Substitutions in a minibinder against dethiobiotin synthetase BioD

The target is the ATP-dependent dethiobiotin synthetase BioD from Bacillota: MQTGLFITATDTDTGKTFITGAIAAAIKARGITVGVVKPVASGGTADSSGRLVSADATFLMLAAGMGEARRQQVNPVCLAPALTPAVAAVESGVTIDVAQLIGISRAMLACSAVTLIEGVGGITAPLWQDYLVADMMLALGLPGLLVTRPGLGTINHTVLTAKYASQRGIQLAGIIINRWPEERVTVRERSNLEYIERLTGLPVLGKFPAVPGVISDQTAMARLAVLAEKHLPIDHFIKLMTGGGCSADGNTAR

The starting design is a minibinder of 87 residues: SKTDEEKAAELARLRKEVEKAFAAGNFKKMSEEEKGKLNLTIMQAIGLAITLGDKAALAEAKALNAQHFKESDKAERERKRRERRRR

Computed backbone of the complex, before any changes:
């Protein structure tokens, strides 16, 4: 069975990569083969051989347990400029073959038990010319997860993103709030949560804490997998990806 | 954009390239970069087979993907055995 989730966000810097890696790490820790794809990345840096590498792709590969030989299938397009992908491509003299990106994503879906595909920026970020992250989501037809943050403006950004997705026919399964300030939750955070659920009609599936430090080895990734199990409904995500249907009741085959 | 005939021709070319790479010990001689390019080629072939609805080509390309993993795992185990003996 070829199923997966597409991870999108309200904007850049919401922790989309971190959440995607956390989910991947939890699934891998259960002994399930998980595939990851970051189709386009910008802001890549040269490694010692001069090859551009994406820190996002490196993190996802570590989380999924993928060796370096698989980097190009995880991240087929890596661009140096820290710009929106369509602009970074022009600045680099690079043509992005969107059909190829779709094909690689479908191949990963075919070869893994479950696959997580991470967008870049927000849902309307242009990948190539007028082709948006949203267009890729529609082409793949996967349920989406929307990563947002708890801070000022999140209601506006989250509702606009969810409404746009709905108007385009994109199926969002729910919302994940990253960097939830569990020890400092105020009326603002509680009110934002209530409004987000009410105005989007989407469930908040998890509230993930801020995790200090750098996660760069398997030991740290294993600890991240434990946190993901605690704060995210990993059973529900697996059920969404394995064709158990979109059940509002959760993780059992009842 | 490419026609279905052009896609099918490309799929056939990619499948031949992958089969050649696994022939007669060629895979063992590949650099990590070359193995990465081969892996991408296999994924492109799978993607084209899906797009074309070619179930036979899809099954073959997935088998080549599994072979790539098997050969990569074998090489990694051999490297680890050599490393332990040197300690």

The site is a largely helical surface built from two stretches of the target. One, from G67 to Q73, is mostly polar and charged. The other, from Q100 to C111, presents a hydrophobic patch of I104, A107, M108 and C111. The binder meets this surface with its second and third helices. The structures and outcomes here are computed rather than measured, so read every effect on binding as a prediction. Each trial is made on the best design so far, the incumbent, and compared with it.

1. For the variant with K to I at position 37 and L to E at position 40, we'd expect binding to be far weaker than the starting design's. Both positions are on the binder's second helix, where K37 only grazes target Q72 and L40 rests against target Q72 and I104. The variant cannot be placed reliably on the target, so there are no new contacts to read. A carboxylate beside an isoleucine is a plausible cause, but the two substitutions are not separated. The starting design remains the incumbent.

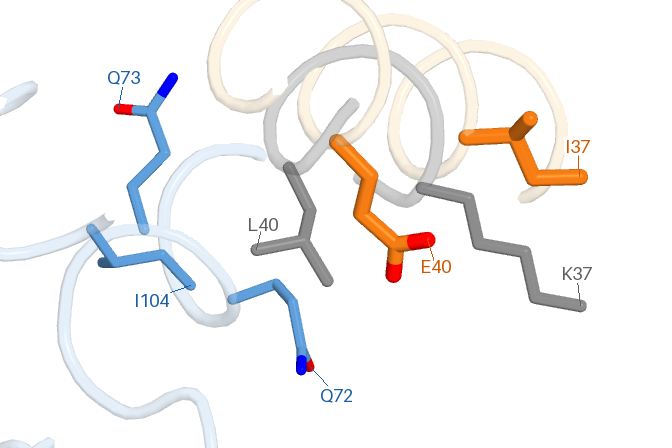
Binder K to I at position 37 and L to E at position 40, with old side chains in gray, new ones in orange, and target Q72, Q73 and I104 in blue. Only one of the repeated predictions is pictured each time, with dashes for its possible hydrogen bonds; the discussion ignores those that don't recur across predictions.

2. Consider L to T at position 40 with M to K at position 43, a pair predicted to worsen binding greatly. Binder M43 lies one turn along from L40 and contacts target Q73, A107 and M108. Again no trustworthy bound arrangement emerges. Threonine shortens one hydrophobic side chain and lysine brings a charge to the other position, so together they probably spoil the nonpolar face offered to the target. Neither is kept.

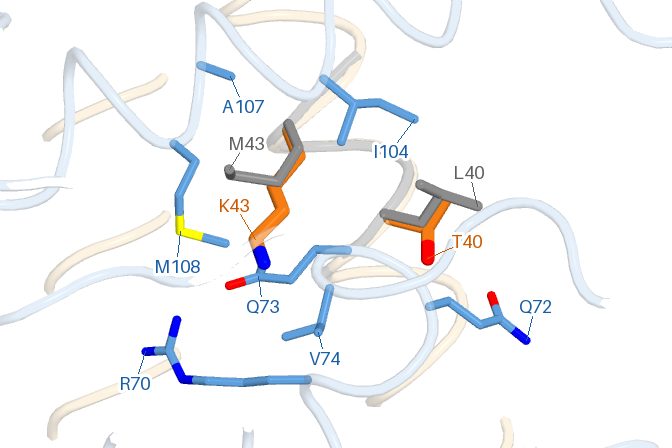
Binder L to T at position 40 and M to K at position 43, laid onto the earlier design's pose, with target residues including Q72, Q73, I104, A107 and M108.

3. Where M to F is made at position 43, the binder's predicted affinity climbs sharply. Phenylalanine keeps the methionine's contacts with target Q73, A107 and M108 and also reaches I104 and C111. Target Q73 gains hydrogen bonds as well, from the backbone of binder N39 and from binder N65. The broad, rigid ring probably fills the space between the two target stretches better than a flexible methionine, and may settle the neighbouring polar groups. This variant becomes the incumbent.

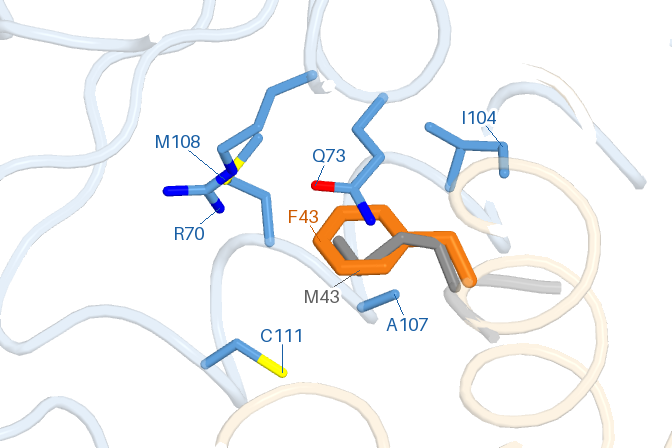
Binder M to F at position 43, with target R70, Q73, I104, A107, M108 and C111.

4. With Q to L at position 44 and F to I at position 69, we'd expect binding to be stronger than the incumbent's. On the binder's second helix, Q44 only brushes target Q100 and I104, whereas L44 sits against both, plausibly extending the hydrophobic contact beside F43. On the third helix, I69 leans on target R70 as F69 did. The visible gain is at position 44, but neither substitution is tested alone, so the credit belongs to the pair. Both are carried forward.

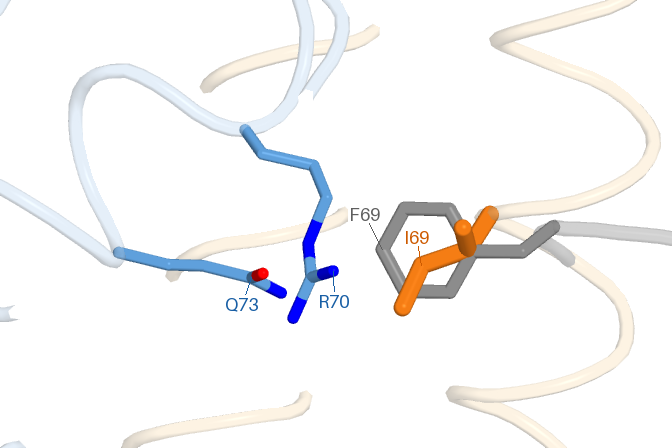
Binder F to I at position 69, with target R70 and Q73.

5. Consider E to Q at position 76, which is predicted to leave binding about the same. Binder E76, on the third helix, lies against target G67 and E68 and forms a hydrogen bond to the E68 backbone. Glutamine makes no lasting contact. That this costs so little suggests an edge interaction, where water can readily replace a lost partner. The incumbent keeps E76.

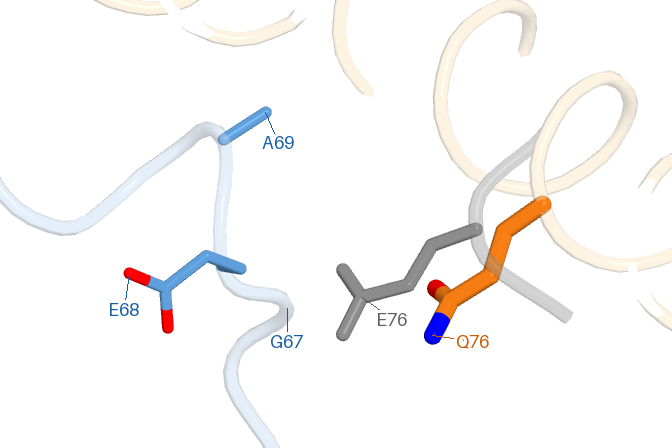
Binder E to Q at position 76, with target G67, E68 and A69.

6. Where K to H is made at position 35, the modelled affinity rises. Both side chains, on the binder's second helix, only skim target A69, so the local contacts do not explain the gain. Elsewhere, binder K62 now rests on target A110, and binder E32 meets target E68, although that brings two negative charges close. A small shift in how the binder sits may be involved. H35 joins F43, L44 and I69 in the incumbent.

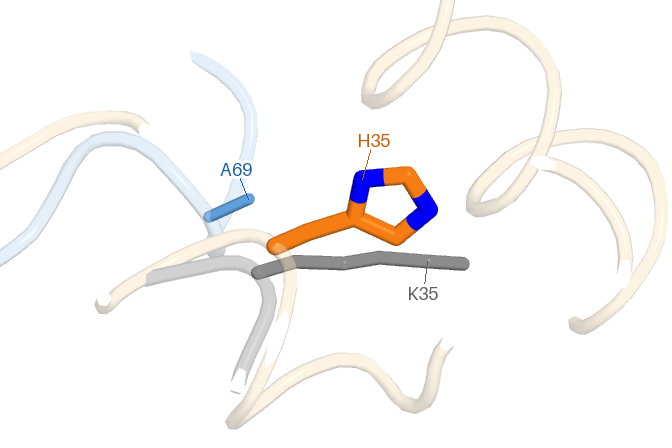
Binder K to H at position 35, with target A69.

7. For the variant with D to E at position 73, we'd expect binding on par with the incumbent's. Binder D73, on the third helix, has only a glancing contact with target G67. Glutamate keeps the charge and adds a methylene, but the extra reach finds no regular partner, and there seems to have been little to lose. D73 stays.

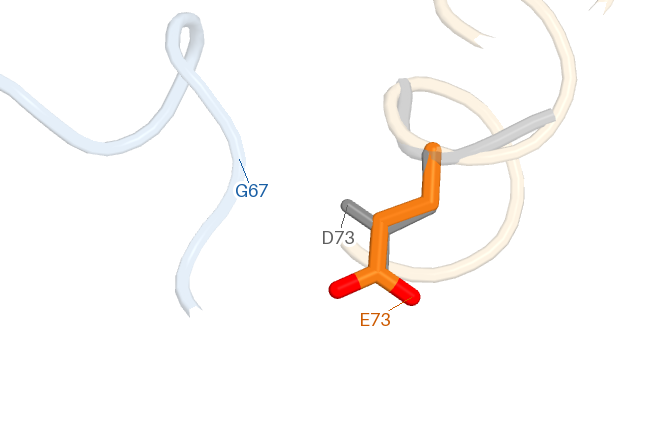
Binder D to E at position 73, with target G67.

8. Consider K to R at position 37, which has little computed effect on binding. Lysine and arginine alike sit at the fringe of target Q72. The positive charge is conserved, and the guanidinium group's greater capacity for hydrogen bonding apparently goes unused on the target. The incumbent keeps K37.

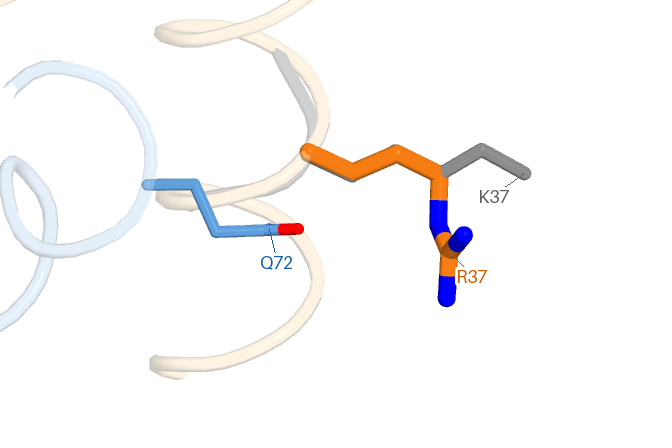
Binder K to R at position 37, with target Q72.

9. Where I to V is made at position 69, predicted affinity is preserved. Valine is also branched at the beta carbon and, though one carbon smaller, still lies against target R70. A modest nonpolar side chain seems sufficient for this contact. With no clear gain, binder I69 stays.

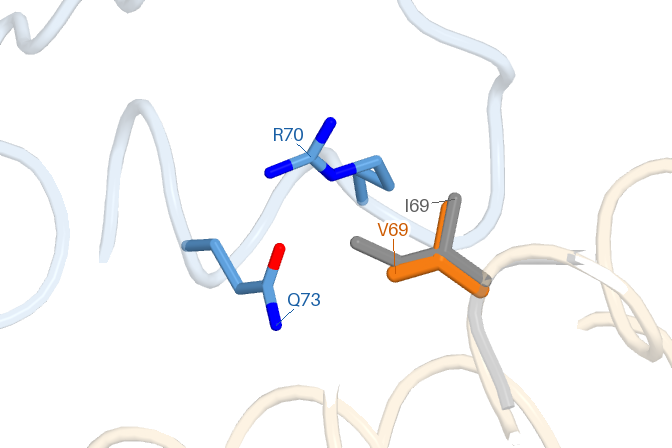
Binder I to V at position 69, with target R70 and Q73.

10. With E to Y at position 32, we'd expect binding to roughly match the incumbent's. Binder E32, on the second helix, touches target E68 despite their shared negative charge. Tyrosine keeps the contact and removes the charge pairing, which looks helpful on paper. The level outcome suggests that any repulsion is mild, perhaps because solvent screens it. The substitution is not kept.

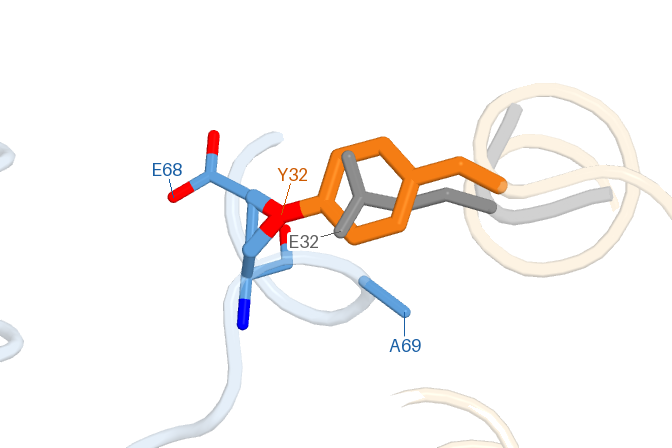
Binder E to Y at position 32, with target E68 and A69.

11. Consider N to F at position 39, which leaves modelled binding much as it is. Binder N39, on the second helix, forms a hydrogen bond to the backbone of target A69, rests on target Q73, and bonds to Q73 through its own backbone. Phenylalanine retains the Q73 interactions and trades the A69 hydrogen bond for packing against target A69 and R70. Binder E32 also gains contact with target A69, while binder E76 loses its hold on target G67 and the E68 backbone. The gains and losses may simply cancel, and N39 stays.

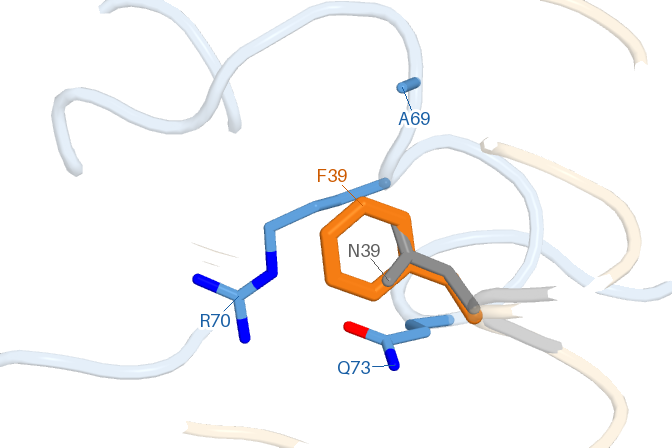
Binder N to F at position 39, with target A69, R70 and Q73.

12. Where F to T at position 43 is combined with K to F at position 62, predicted affinity falls steeply. Binder T43 still touches target Q73 and I104 and adds a hydrogen bond to Q73, but no longer reaches A107, M108 or C111. On the third helix, F62 lies against target A110 and C111 but gives up the lysine's hydrogen bond to the A110 backbone. Binder L40 also loses target I104, and binder N65 loses its bond to target Q73. Taking the ring off the hydrophobic patch is a likely cause, consistent with trial 3, though position 62 may contribute. The incumbent keeps F43 and K62.

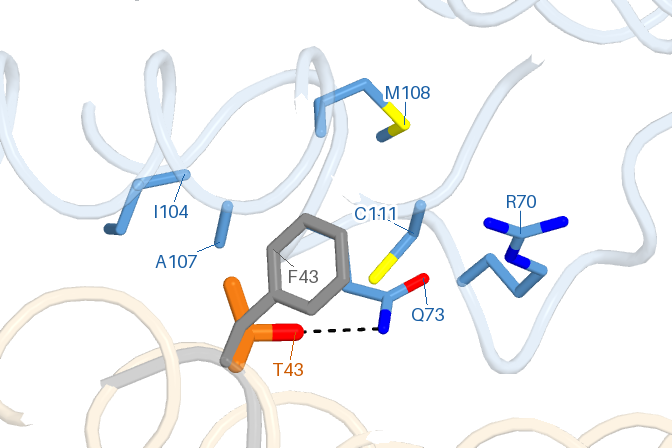
Binder F to T at position 43, with target R70, Q73, I104, A107, M108 and C111.

13. For the variant with E to K at position 76, we'd expect binding similar to the incumbent's. The glutamate's contact with target G67 and its hydrogen bond to the target E68 backbone disappear, and binder E32 no longer holds its charge close to E68. Lysine could in principle form a salt bridge with target E68, but it only grazes that residue. Together with trial 5, this suggests that charge at position 76 matters little. E76 is retained.

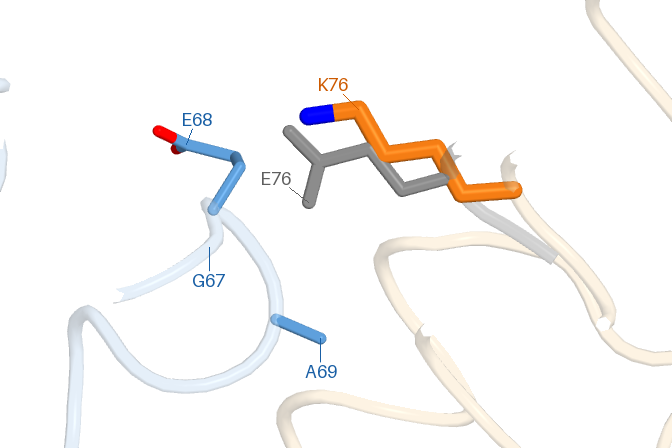
Binder E to K at position 76, with target G67, E68 and A69.

14. Consider E to D at position 32, which is predicted to make little difference to binding. The shorter aspartate has no persistent contact with the target, so both the packing against target E68 and the close approach of like charges are lost. As with tyrosine, the result suggests that little depends on this encounter. Binder E32 stays.

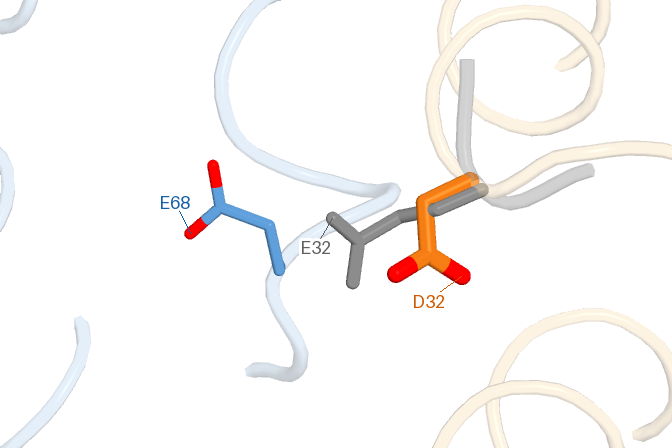
Binder E to D at position 32, with target E68.

15. Where D to S is made at position 73, computed affinity holds about level. Serine removes the charge and loses the aspartate's faint contact with target G67. Since a longer acid and a small neutral residue are both tolerated, this binder position probably lies outside the working interface. The incumbent is unchanged.

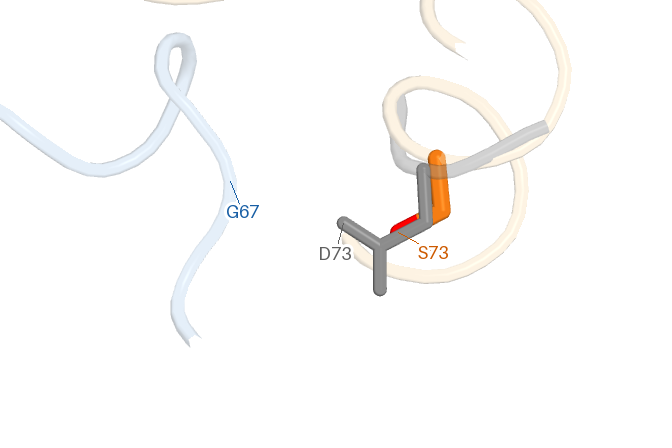
Binder D to S at position 73, with target G67.

The best design overall is the one from trial 6. It differs from the start by K to H at position 35, M to F at position 43, Q to L at position 44 and F to I at position 69. Its interface is modelled with confidence, and it is predicted to bind far better than the starting design.

Its sequence is: SKTDEEKAAELARLRKEVEKAFAAGNFKKMSEEEHGKLNLTIFLAIGLAITLGDKAALAEAKALNAQHIKESDKAERERKRRERRRR

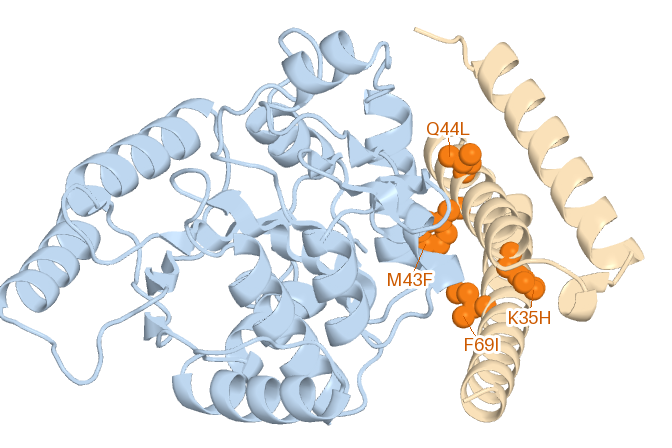
The whole final complex, with the target in pale blue, the binder in pale orange, and the side chains that differ from the start as orange spheres.

Against this target, the predictions favor a hydrophobic face on the binder's second helix, centred on position 43. Phenylalanine is the best residue tried there, spanning target Q73, I104, A107, M108 and C111. Aliphatic side chains surround it: L40 against target Q72 and I104, L44 against Q100 and I104, and the untested I46 and I50 against A107 and R106. On the third helix, isoleucine or valine at position 69 serves against target R70, although the benefit of I69 is seen only together with L44. Histidine is favored over lysine at position 35, for reasons the contacts leave unclear.

Hydrogen bonds border this core, from the binder's N39 backbone and N65 to target Q73, and from binder K62 to the target A110 backbone, though their separate worth is untested. Position 39 accepts either asparagine or phenylalanine, and the single substitutions at binder positions 32, 37, 73 and 76 leave predicted binding about the same. The predictions argue for avoiding charged or small polar side chains at positions 40 and 43. Each variant carrying one has a second substitution too, but all are expected to bind far more weakly.